How does an antibody grip a surface where oily side chains, exposed backbone and negative charge lie close together? That is the problem posed by this largely helical site on a Rieske domain-containing protein from Streptomyces. Covering nonpolar atoms is usually favorable, whereas burying polar ones has a cost unless they find partners.

Target sequence: MDQLLTTARTVRGYLTELLGPVEGARIDALLAGALARAAAGEDVGEEVAAVLGQRPDVLSLATSILADPDHRPPQVRAAWLSGDGEPVDAHRFVCAEGDYIWYRLDIGQRAPRCPTHGSVLVADGGTA

Starting antibody Fv: VH: QVQLQESGPGLVKPSQTLSLTCSFSGFSLNTPFMKVGWIRQPSGKGLEWLAYIDYDGDTDYNPSLKSRLTISKDTSKNQVSLKITSVTAADTAVYFCARDNLMGFSYWGQGTLVTVSS VL: DIQMTQSTSSLSASVGDRVTITCRASQRIDVNLAWYQQKPGKAVKLLIYYALFLRSGVPSRFSGSGSGTDYTLTISSLQQEDFATYFCQQGYSPPLTFGQGTKLEIK

Predicted complex (target, then binder):
């Protein structure tokens, strides 16, 4: 079930683009709430799966992330083929609270803050 | 814990109406996108979806059977009911109720056998 | 109506084998596919949803793959408790339809 939650953490950064600000914020709030309860030890798998399935565009992104060996969104693959050539691990940033994953697409991007905690994202050197 | 249980008559005569009740616990049909549906399985055969009813009361029916099916809910009792009119031997099957929350039928009852026989 | 075809109705295998069960839809269903396990006298269990996601509590030896019209359930190392009938089901559009089932039997 770690992979479903990793997918949810990753999808959050694309919701506004996929759905617009109002619907994107609604879906994000549902994912954020479930992820907070997962951090407290609750089993939220079915709830997260249901939220990801509410919108076809969100589901399509989620399944693309899950199907990738490193669980990267398709936007990341396309950018790294044409980007600045930074190492894959240096492009991934996470919220220390474990509820948000963001990928840098080029060297000029600054990592946003976690949308739930306002915290500075930490570079994650792990390889999946 | 999510549980669903079917109850029905066991034996029904041809041309009569078959009435089934699904009693459930551990979830509410008032939750958005929640549905309860009915699926049947004749002996030694595959699964056939019959109908579902959602949290808003919207219904959907298998078109091959729609003229004979009625699904309804009683949210105060956590129950969903199915009626099948004008039954024949072809309606002999195990009948399941199951919960759907957009990911598939995540919880099923154990099923209840209904035999249509003179 | 979307027809779901499981071309193999019965499959014999031994404990420890890698087993694959296939399912084909008559049109694209965009990963709106679930896999179920049925044993006699037991409630049906959902194993895989949206073609790829493993349900909580299902052993990691189960996996799903596929897209478009062609989908696969894989058991990487078959266990004694895995002998059952497996059904696929599309959730893309009503009427919801199931494959005919693949019975996995001990060799």
């Amino acid at each position: 079930m770690d992979q479903l939650l990793t997918t949810a953490r990753t999808v959050r950064g694309y919701l506004t683009e996929l759905l617009g600000p109002v619907e994107g914020a609604r879906i994000d709030a549902l994912l954020a709430g479930a992820l907070a309860r997962a951090a407290a030890g609750e089993d939220v798998g079915e709830e997260v799966a249901a939220v990801l399935g509410q919108r076809p565009d969100v589901l399509s992104l989620a399944t693309s992330i899950l199907a990738d060996p490193d669980h990267r969104p398709p936007q990341v693959r396309a950018a790294w083929l044409s980007g600045d050539g930074e190492p894959v691990d240096a492009h991934r940033f996470v919220c220390a609270e474990g509820d948000y994953i963001w990928y840098r697409l080029d060297i000029g991007q600054r990592a946003p803050r976690c949308p739930t905690h306002g915290s500075v994202l930490v570079a994650d050197g792990g390889t999946a | 814990q999510v549980q669903l249980q079917e109850s029905g008559p066991g034996l029904v005569k041809p041309s009569q109406t078959l009435s089934l009740t699904c009693s459930f616990s551990g979830f509410s049909l008032n939750t958005p996108f929640m549905k309860v549906g009915w699926i049947r399985q004749p002996s030694g055969k595959g699964l056939e979806w019959l109908a579902y009813i959602d949290y808003d009361g919207d219904t959907d029916y298998n078109p091959s059977l729609k003229s004979r099916l009625t699904i309804s809910k009683d949210t105060s009792k956590n129950q969903v009911s199915l009626k099948i009119t004008s039954v024949t031997a072809a309606d002999t099957a195990v009948y399941f109720c199951a919960r759907d929350n957009l990911m598939g039928f995540s919880y099923w009852g154990q099923g209840t056998l209904v035999t249509v026989s003179s | 109506d979307i027809q779901m075809t499981q071309s193999t109705s019965s499959l014999s295998a031994s404990v420890g084998d890698r087993v694959t069960i296939t399912c084909r839809a008559s049109q694209r269903i965009d990963v709106n596919l679930a896999w179920y396990q049925q044993k006699p006298g037991k409630a049906v269990k959902l194993l895989i949803y949206y073609a790829l996601f493993l349900r909580s509590g299902v052993p990691s030896r189960f996996s799903g793959s596929g897209s478009g019209t062609d989908y696969t359930l894989t058991i990487s190392s078959l266990q004694q408790e895995d002998f059952a009938t497996y059904f696929c089901q599309q959730g893309y559009s009503p009427p919801l339809t199931f494959g005919q089932g693949t019975k996995l039997e001990i060799k």

All structures and outcomes here come from computation, and none has been checked in the laboratory. Antibody residues are marked VH or VL and numbered sequentially along each chain; residues without a chain label belong to the target.

At the start, VH Arg99 and VL Arg55 form salt bridges with Glu46, while VL Tyr50, VL Leu52 and VL Phe53 cover a patch that includes Leu4, Leu59 and Leu66. Each round is compared with the parent, the best design up to that point.

## Round 1

What happens with VH L102G, in CDR-H3?

Result: The modelled interaction gets stronger, and this variant becomes the parent. The leucine rests against Gln54, whereas glycine has no consistent contact with the target. The contacts do not explain the gain, though the loop may settle differently with a more flexible residue.

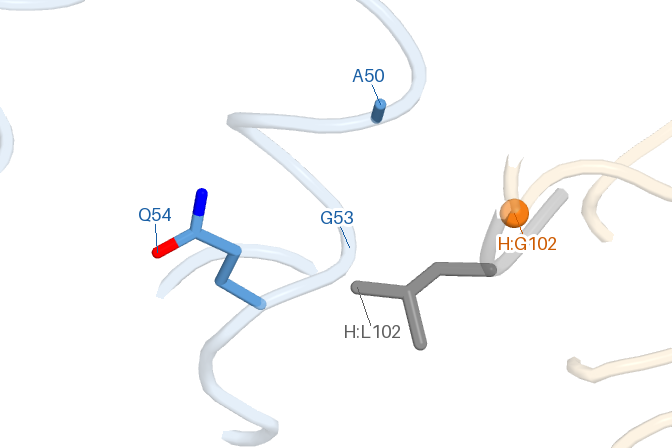
VH L102G near Ala50, Gly53 and Gln54, with the old side chain gray, the new one orange and target residues blue, as in all close-ups. Only one of the repeated predictions is pictured each time, with dashes for its possible hydrogen bonds; the text counts only contacts that most of the models share.

## Round 2

How does VH S106D, further along CDR-H3, fare?

Result: Predicted binding is much weaker, so the parent stays. The serine lightly touches Glu46, and with aspartate the antibody cannot be placed reliably on the target. Repulsion between neighboring carboxylates is a plausible cause.

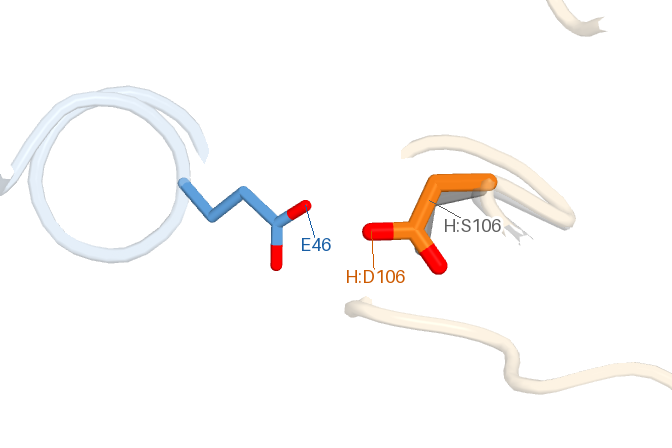
VH S106D beside Glu46, with the variant superimposed on the parent's pose.

## Round 3

What does VL D30I do in CDR-L1?

Result: It weakens the modelled interaction and is set aside. Aspartate grazes Leu59, and isoleucine only brushes Pro56 and Leu59. The change appears to give up a charge without gaining useful packing.

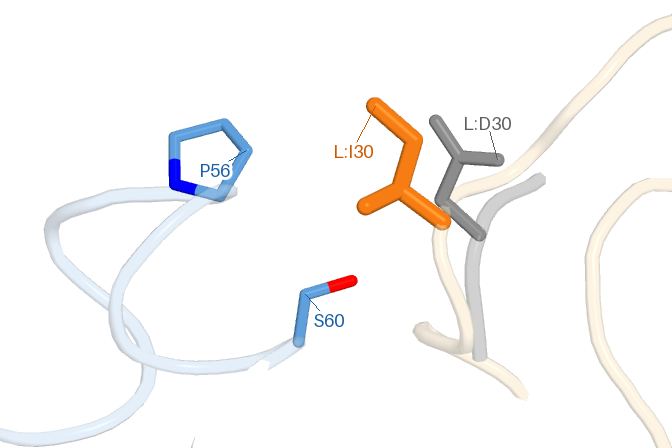
VL D30I with Pro56 and Ser60.

## Round 4

What follows from VL Y50K, in CDR-L2?

Result: The computed interaction is far weaker, and tyrosine is kept. Its ring lies against Ala49, Gly53 and Leu59, while the lysine variant has no dependable pose. Small residues such as alanine and glycine leave a shallow surface that a flat ring probably covers better than a flexible, charged chain.

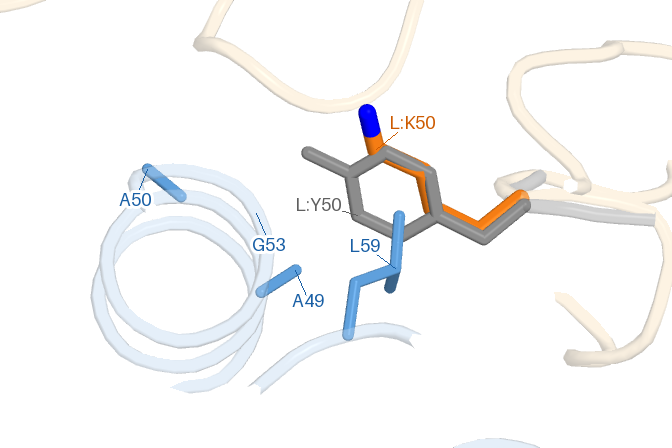
VL Y50K overlaid on the parent's pose, near Ala49, Ala50, Gly53 and Leu59.

## Round 5

What is the effect of VH G57D, in CDR-H2?

Result: Predicted strength is about the same, and the parent remains. Neither residue makes steady contact with the target, so the added charge seems to have little to act on.

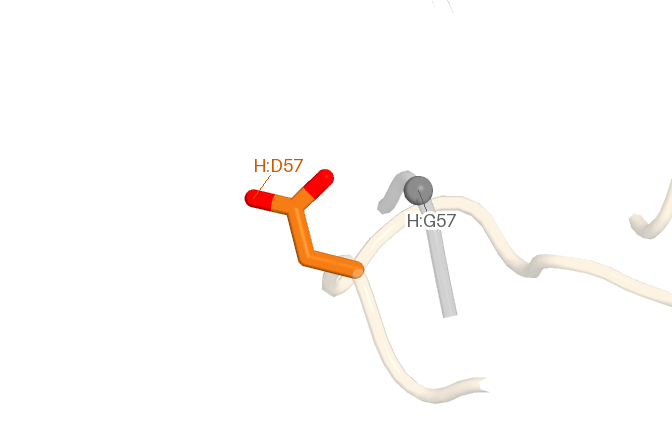
VH G57D, with no target residue near enough to show.

## Round 6

How does the design respond to VL L52I, in CDR-L2?

Result: The modelled interaction gets weaker, so leucine stays. Leucine sits against Thr63, and isoleucine reaches both Thr63 and Leu66. These contacts leave the loss unexplained; branching closer to the backbone may suit this loop less well.

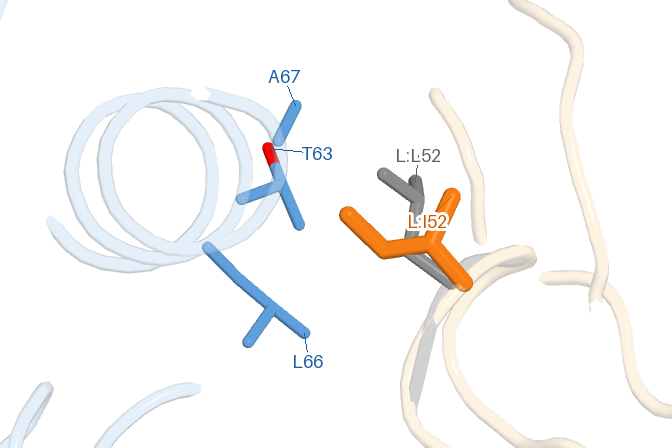
VL L52I alongside Thr63, Leu66 and Ala67.

## Round 7

What about VL F53T, at the next position?

Result: A large drop in predicted binding leaves the parent in place. Phenylalanine nestles against Leu4, Ala62 and Leu66, joining nonpolar residues far apart in the target's sequence. The threonine variant has no reliable placement, probably because a short, partly polar side chain cannot span that patch.

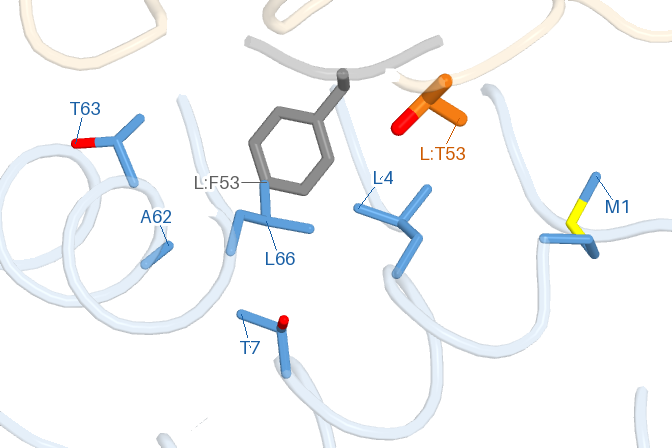
VL F53T among Met1, Leu4, Thr7, Ala62, Thr63 and Leu66.

## Round 8

What happens when VH M103E in CDR-H3 is paired with VL N32Y in CDR-L1?

Result: Together they strengthen the modelled interaction, and both are carried forward. Where asparagine only skims Leu59, VL Tyr32 lies against Gly53, Pro56 and Leu59 and hydrogen-bonds to the Gly53 backbone. VH Glu103 replaces methionine's packing against Glu46 with a nearby like charge. Elsewhere, VL Leu52 loses Thr63 and VL Phe53 loses Ala62. The tyrosine looks the more helpful chemically, but this round cannot separate the two changes.

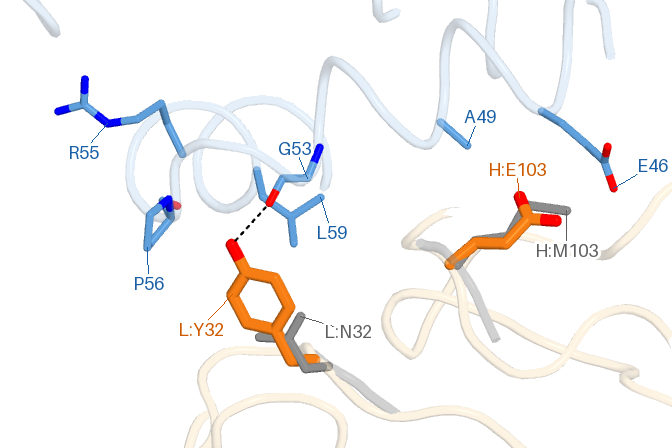
VL N32Y and VH M103E with Glu46, Ala49, Gly53, Arg55, Pro56 and Leu59.

## Round 9

How does VL Y50R fare in CDR-L2 of this parent?

Result: The modelled interaction becomes much weaker, and the change is dropped. Tyrosine now hydrogen-bonds to the Ala49 backbone as well as covering Ala49, Gly53 and Leu59. Arginine, like lysine, yields no trustworthy pose, suggesting that a long cation cannot stand in for the ring.

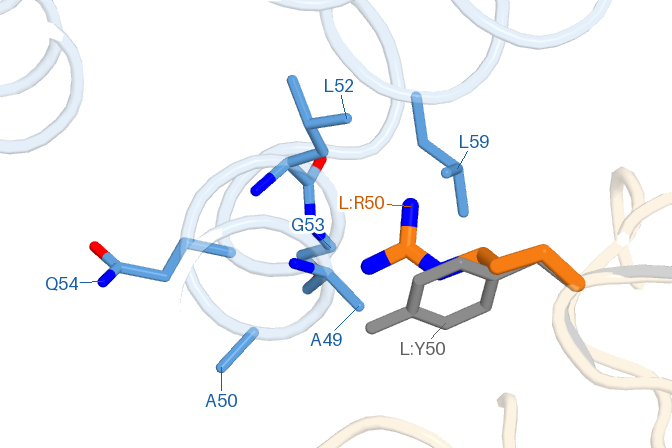
VL Y50R superimposed on the parent's pose, with nearby residues including Ala49, Gly53 and Leu59.

## Round 10

What does VH N101R do in CDR-H3?

Result: Predicted binding grows stronger, making this the new parent. Asparagine makes only glancing contact with Glu46 and Ala50. The longer arginine lies along Glu46 and Glu47 and forms a salt bridge with Glu47, a charge match that likely drives the gain. VH Glu103 also settles against Glu46, and VL Leu52 regains Thr63.

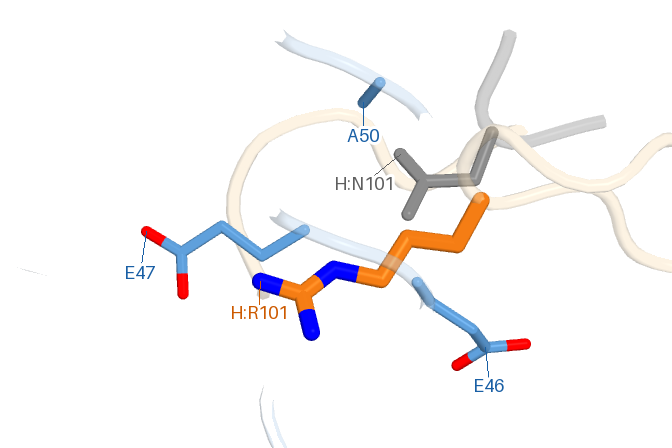
VH N101R beside Glu46, Glu47 and Ala50.

## Round 11

What comes of VL Y32S, in CDR-L1?

Result: The computed interaction weakens sharply, so tyrosine stays. Serine merely grazes Leu59, giving up the hydrogen bond to the Gly53 backbone and the packing across Gly53, Pro56 and Leu59. Both residues carry a hydroxyl, so the ring's reach and surface appear to be what matters.

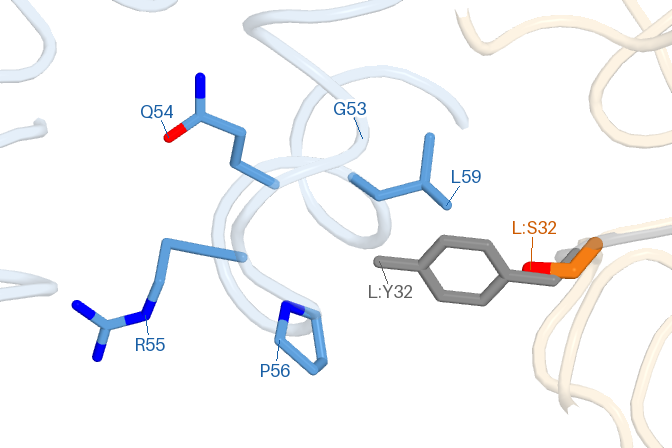
VL Y32S facing Gly53, Gln54, Arg55, Pro56 and Leu59.

## Round 12

Where does VH S106Y, in CDR-H3, leave the design?

Result: Its modelled interaction is far weaker, and serine is retained. In this parent, serine hydrogen-bonds to Glu46; tyrosine presses against that residue without the bond. VH Phe33 also loses Ala50, VL Val31 loses Thr63, and VL Tyr32 no longer packs against Gly53. The bulky ring may be nudging the wider interface out of position.

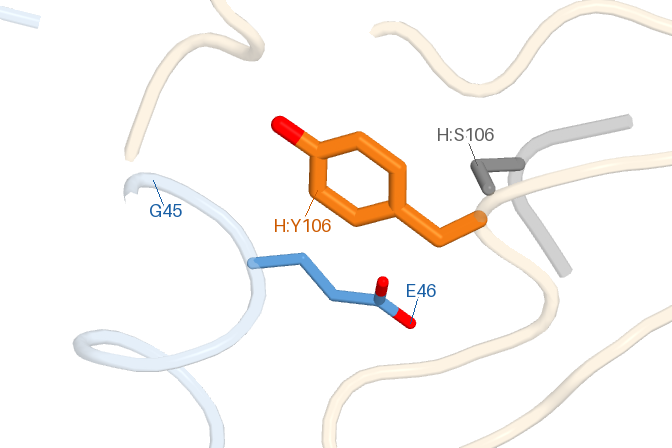
VH S106Y next to Gly45 and Glu46.

## Round 13

What is the effect of VL D30S, in CDR-L1?

Result: Predicted binding falls steeply, and the parent stands. Aspartate lightly touches Leu59, whereas serine hydrogen-bonds to Asp43, on a different part of the target. That switch points to a shifted binding pose, so the new bond probably comes at the expense of the earlier fit.

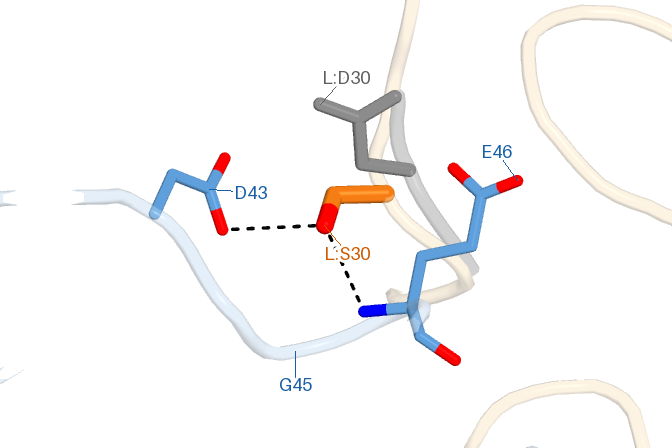
VL D30S near Asp43, Gly45 and Glu46, with the parent superimposed on the variant's pose.

## Round 14

And VL D30E, at the same position?

Result: The modelled interaction holds about level, and aspartate stays. Glutamate trades the faint Leu59 contact for packing against Pro56. Since isoleucine and serine both fare worse, negative charge seems useful here, although no charged partner appears among the contacts to explain why.

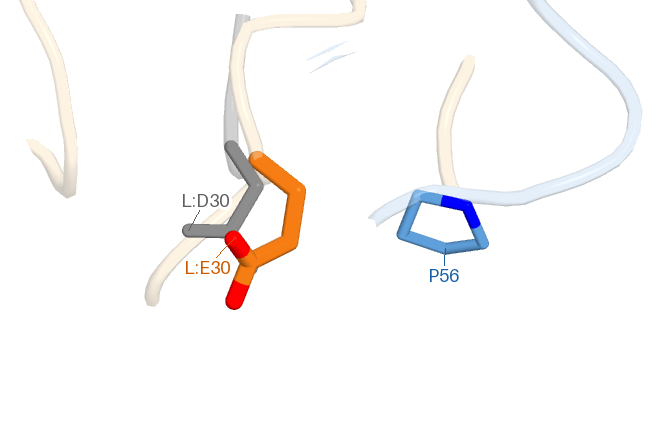
VL D30E beside Pro56.

## Round 15

What do VH E103K in CDR-H3 and VL Y32W in CDR-L1 do together?

Result: They make the modelled interaction much weaker, and neither is kept. Lysine removes the like-charge pairing with Glu46 and lies against Gly45, Glu46 and Ala49. Tryptophan still covers Gly53 and Leu59 but lacks tyrosine's backbone hydrogen bond and Pro56 contact. VL Phe53 gains Thr63, while VL Tyr50 loses Gly53. A poorer fit around Gly53 could outweigh any charge benefit, but neither change is tested alone.

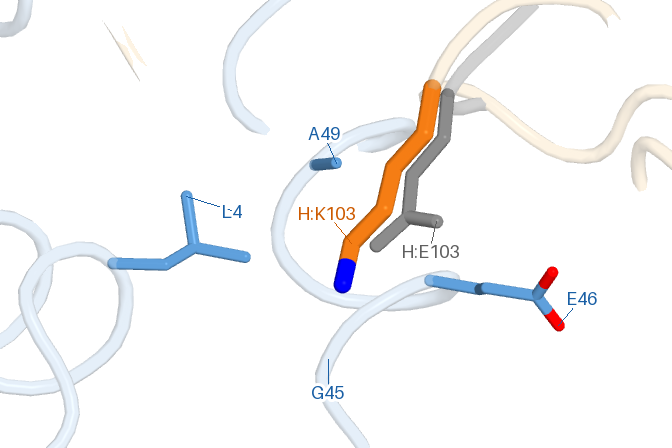
VH E103K with Leu4, Gly45, Glu46 and Ala49.

## Round 16

How does the design respond to VH V36I, in CDR-H1?

Result: Predicted binding is essentially unchanged, so valine remains. Neither side chain consistently meets the target, and the extra carbon appears to be tolerated.

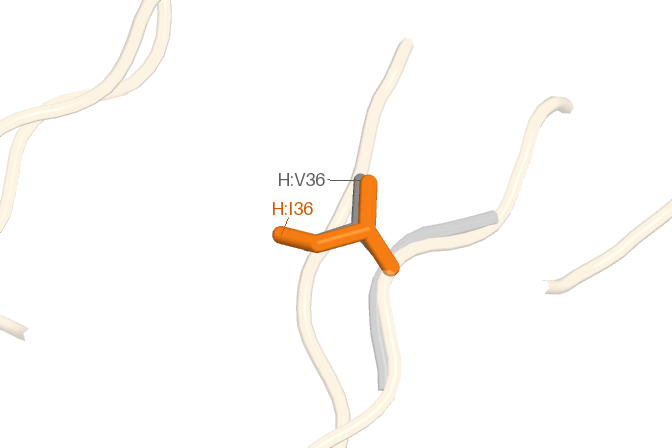
VH V36I, with no target residue close enough to draw.

## Round 17

What happens with VH G102I, in CDR-H3?

Result: The computed interaction stays about as strong, and glycine is kept. Glycine now skims Glu46, Ala49 and Ala50, and isoleucine packs against them. Meanwhile, VH Glu103 loses both its packing and its like-charge encounter with Glu46, and VL Leu52 loses Thr63. Gains and losses may cancel; in this parent, at least, the position does not require glycine.

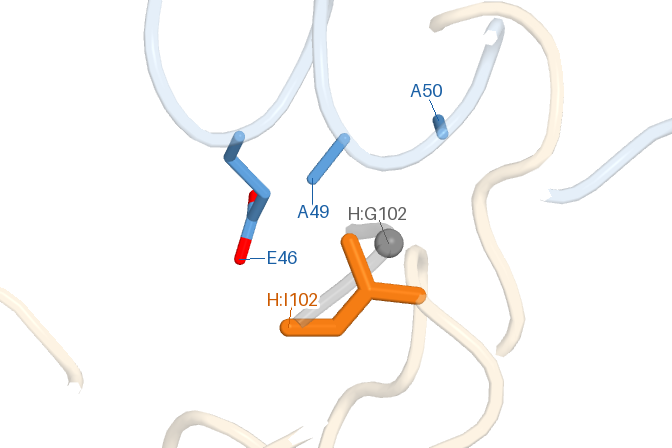
VH G102I near Glu46, Ala49 and Ala50.

## What does this target want from a binder?

The best design overall comes from round 10 and carries VH N101R, VH L102G, VH M103E and VL N32Y. Its modelled interaction is far stronger than that of the start, and its interface is predicted with moderate confidence.

Final sequence: VH: QVQLQESGPGLVKPSQTLSLTCSFSGFSLNTPFMKVGWIRQPSGKGLEWLAYIDYDGDTDYNPSLKSRLTISKDTSKNQVSLKITSVTAADTAVYFCARDRGEGFSYWGQGTLVTVSS VL: DIQMTQSTSSLSASVGDRVTITCRASQRIDVYLAWYQQKPGKAVKLLIYYALFLRSGVPSRFSGSGSGTDYTLTISSLQQEDFATYFCQQGYSPPLTFGQGTKLEIK

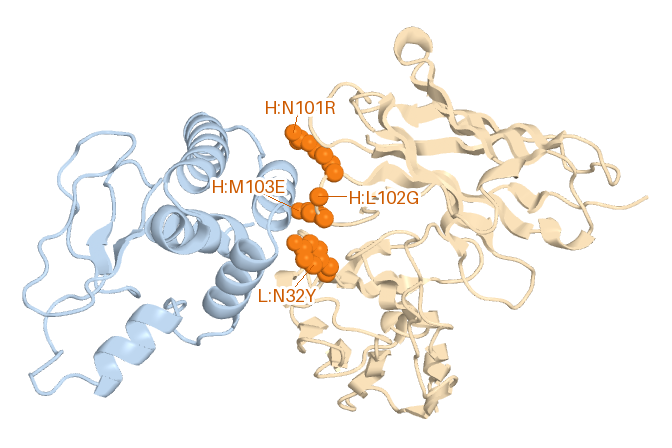
The final complex, with the target pale blue, the antibody pale orange and side chains that differ from the start as orange spheres.

The predictions favor aromatic rings over the target's nonpolar surface. VL Tyr32 and VL Tyr50 cover Gly53 and Leu59 while hydrogen-bonding to backbone, and VL Phe53 spans Leu4, Thr7 and Leu66. VL Val31, VL Leu52, framework residue VL Tyr49 and VH Phe33 add surrounding packing, with leucine preferred to isoleucine at VL 52.

At the acidic patch, they favor long, positive side chains, with VH Arg99 paired to Glu46 and VH Arg101 to Glu47, plus a small hydrogen-bond donor, serine, at VH 106. Either acidic residue suits VL 30. VH 102 accepts glycine or isoleucine, and the best residue at VH 103 remains unresolved.

The predictions argue against replacing the VL rings with small polar or positively charged side chains, placing an acid or a bulky ring at VH 106, and removing the charge at VL 30. They also caution against judging a change by its new contacts alone, since a local gain can come with a poorer fit elsewhere.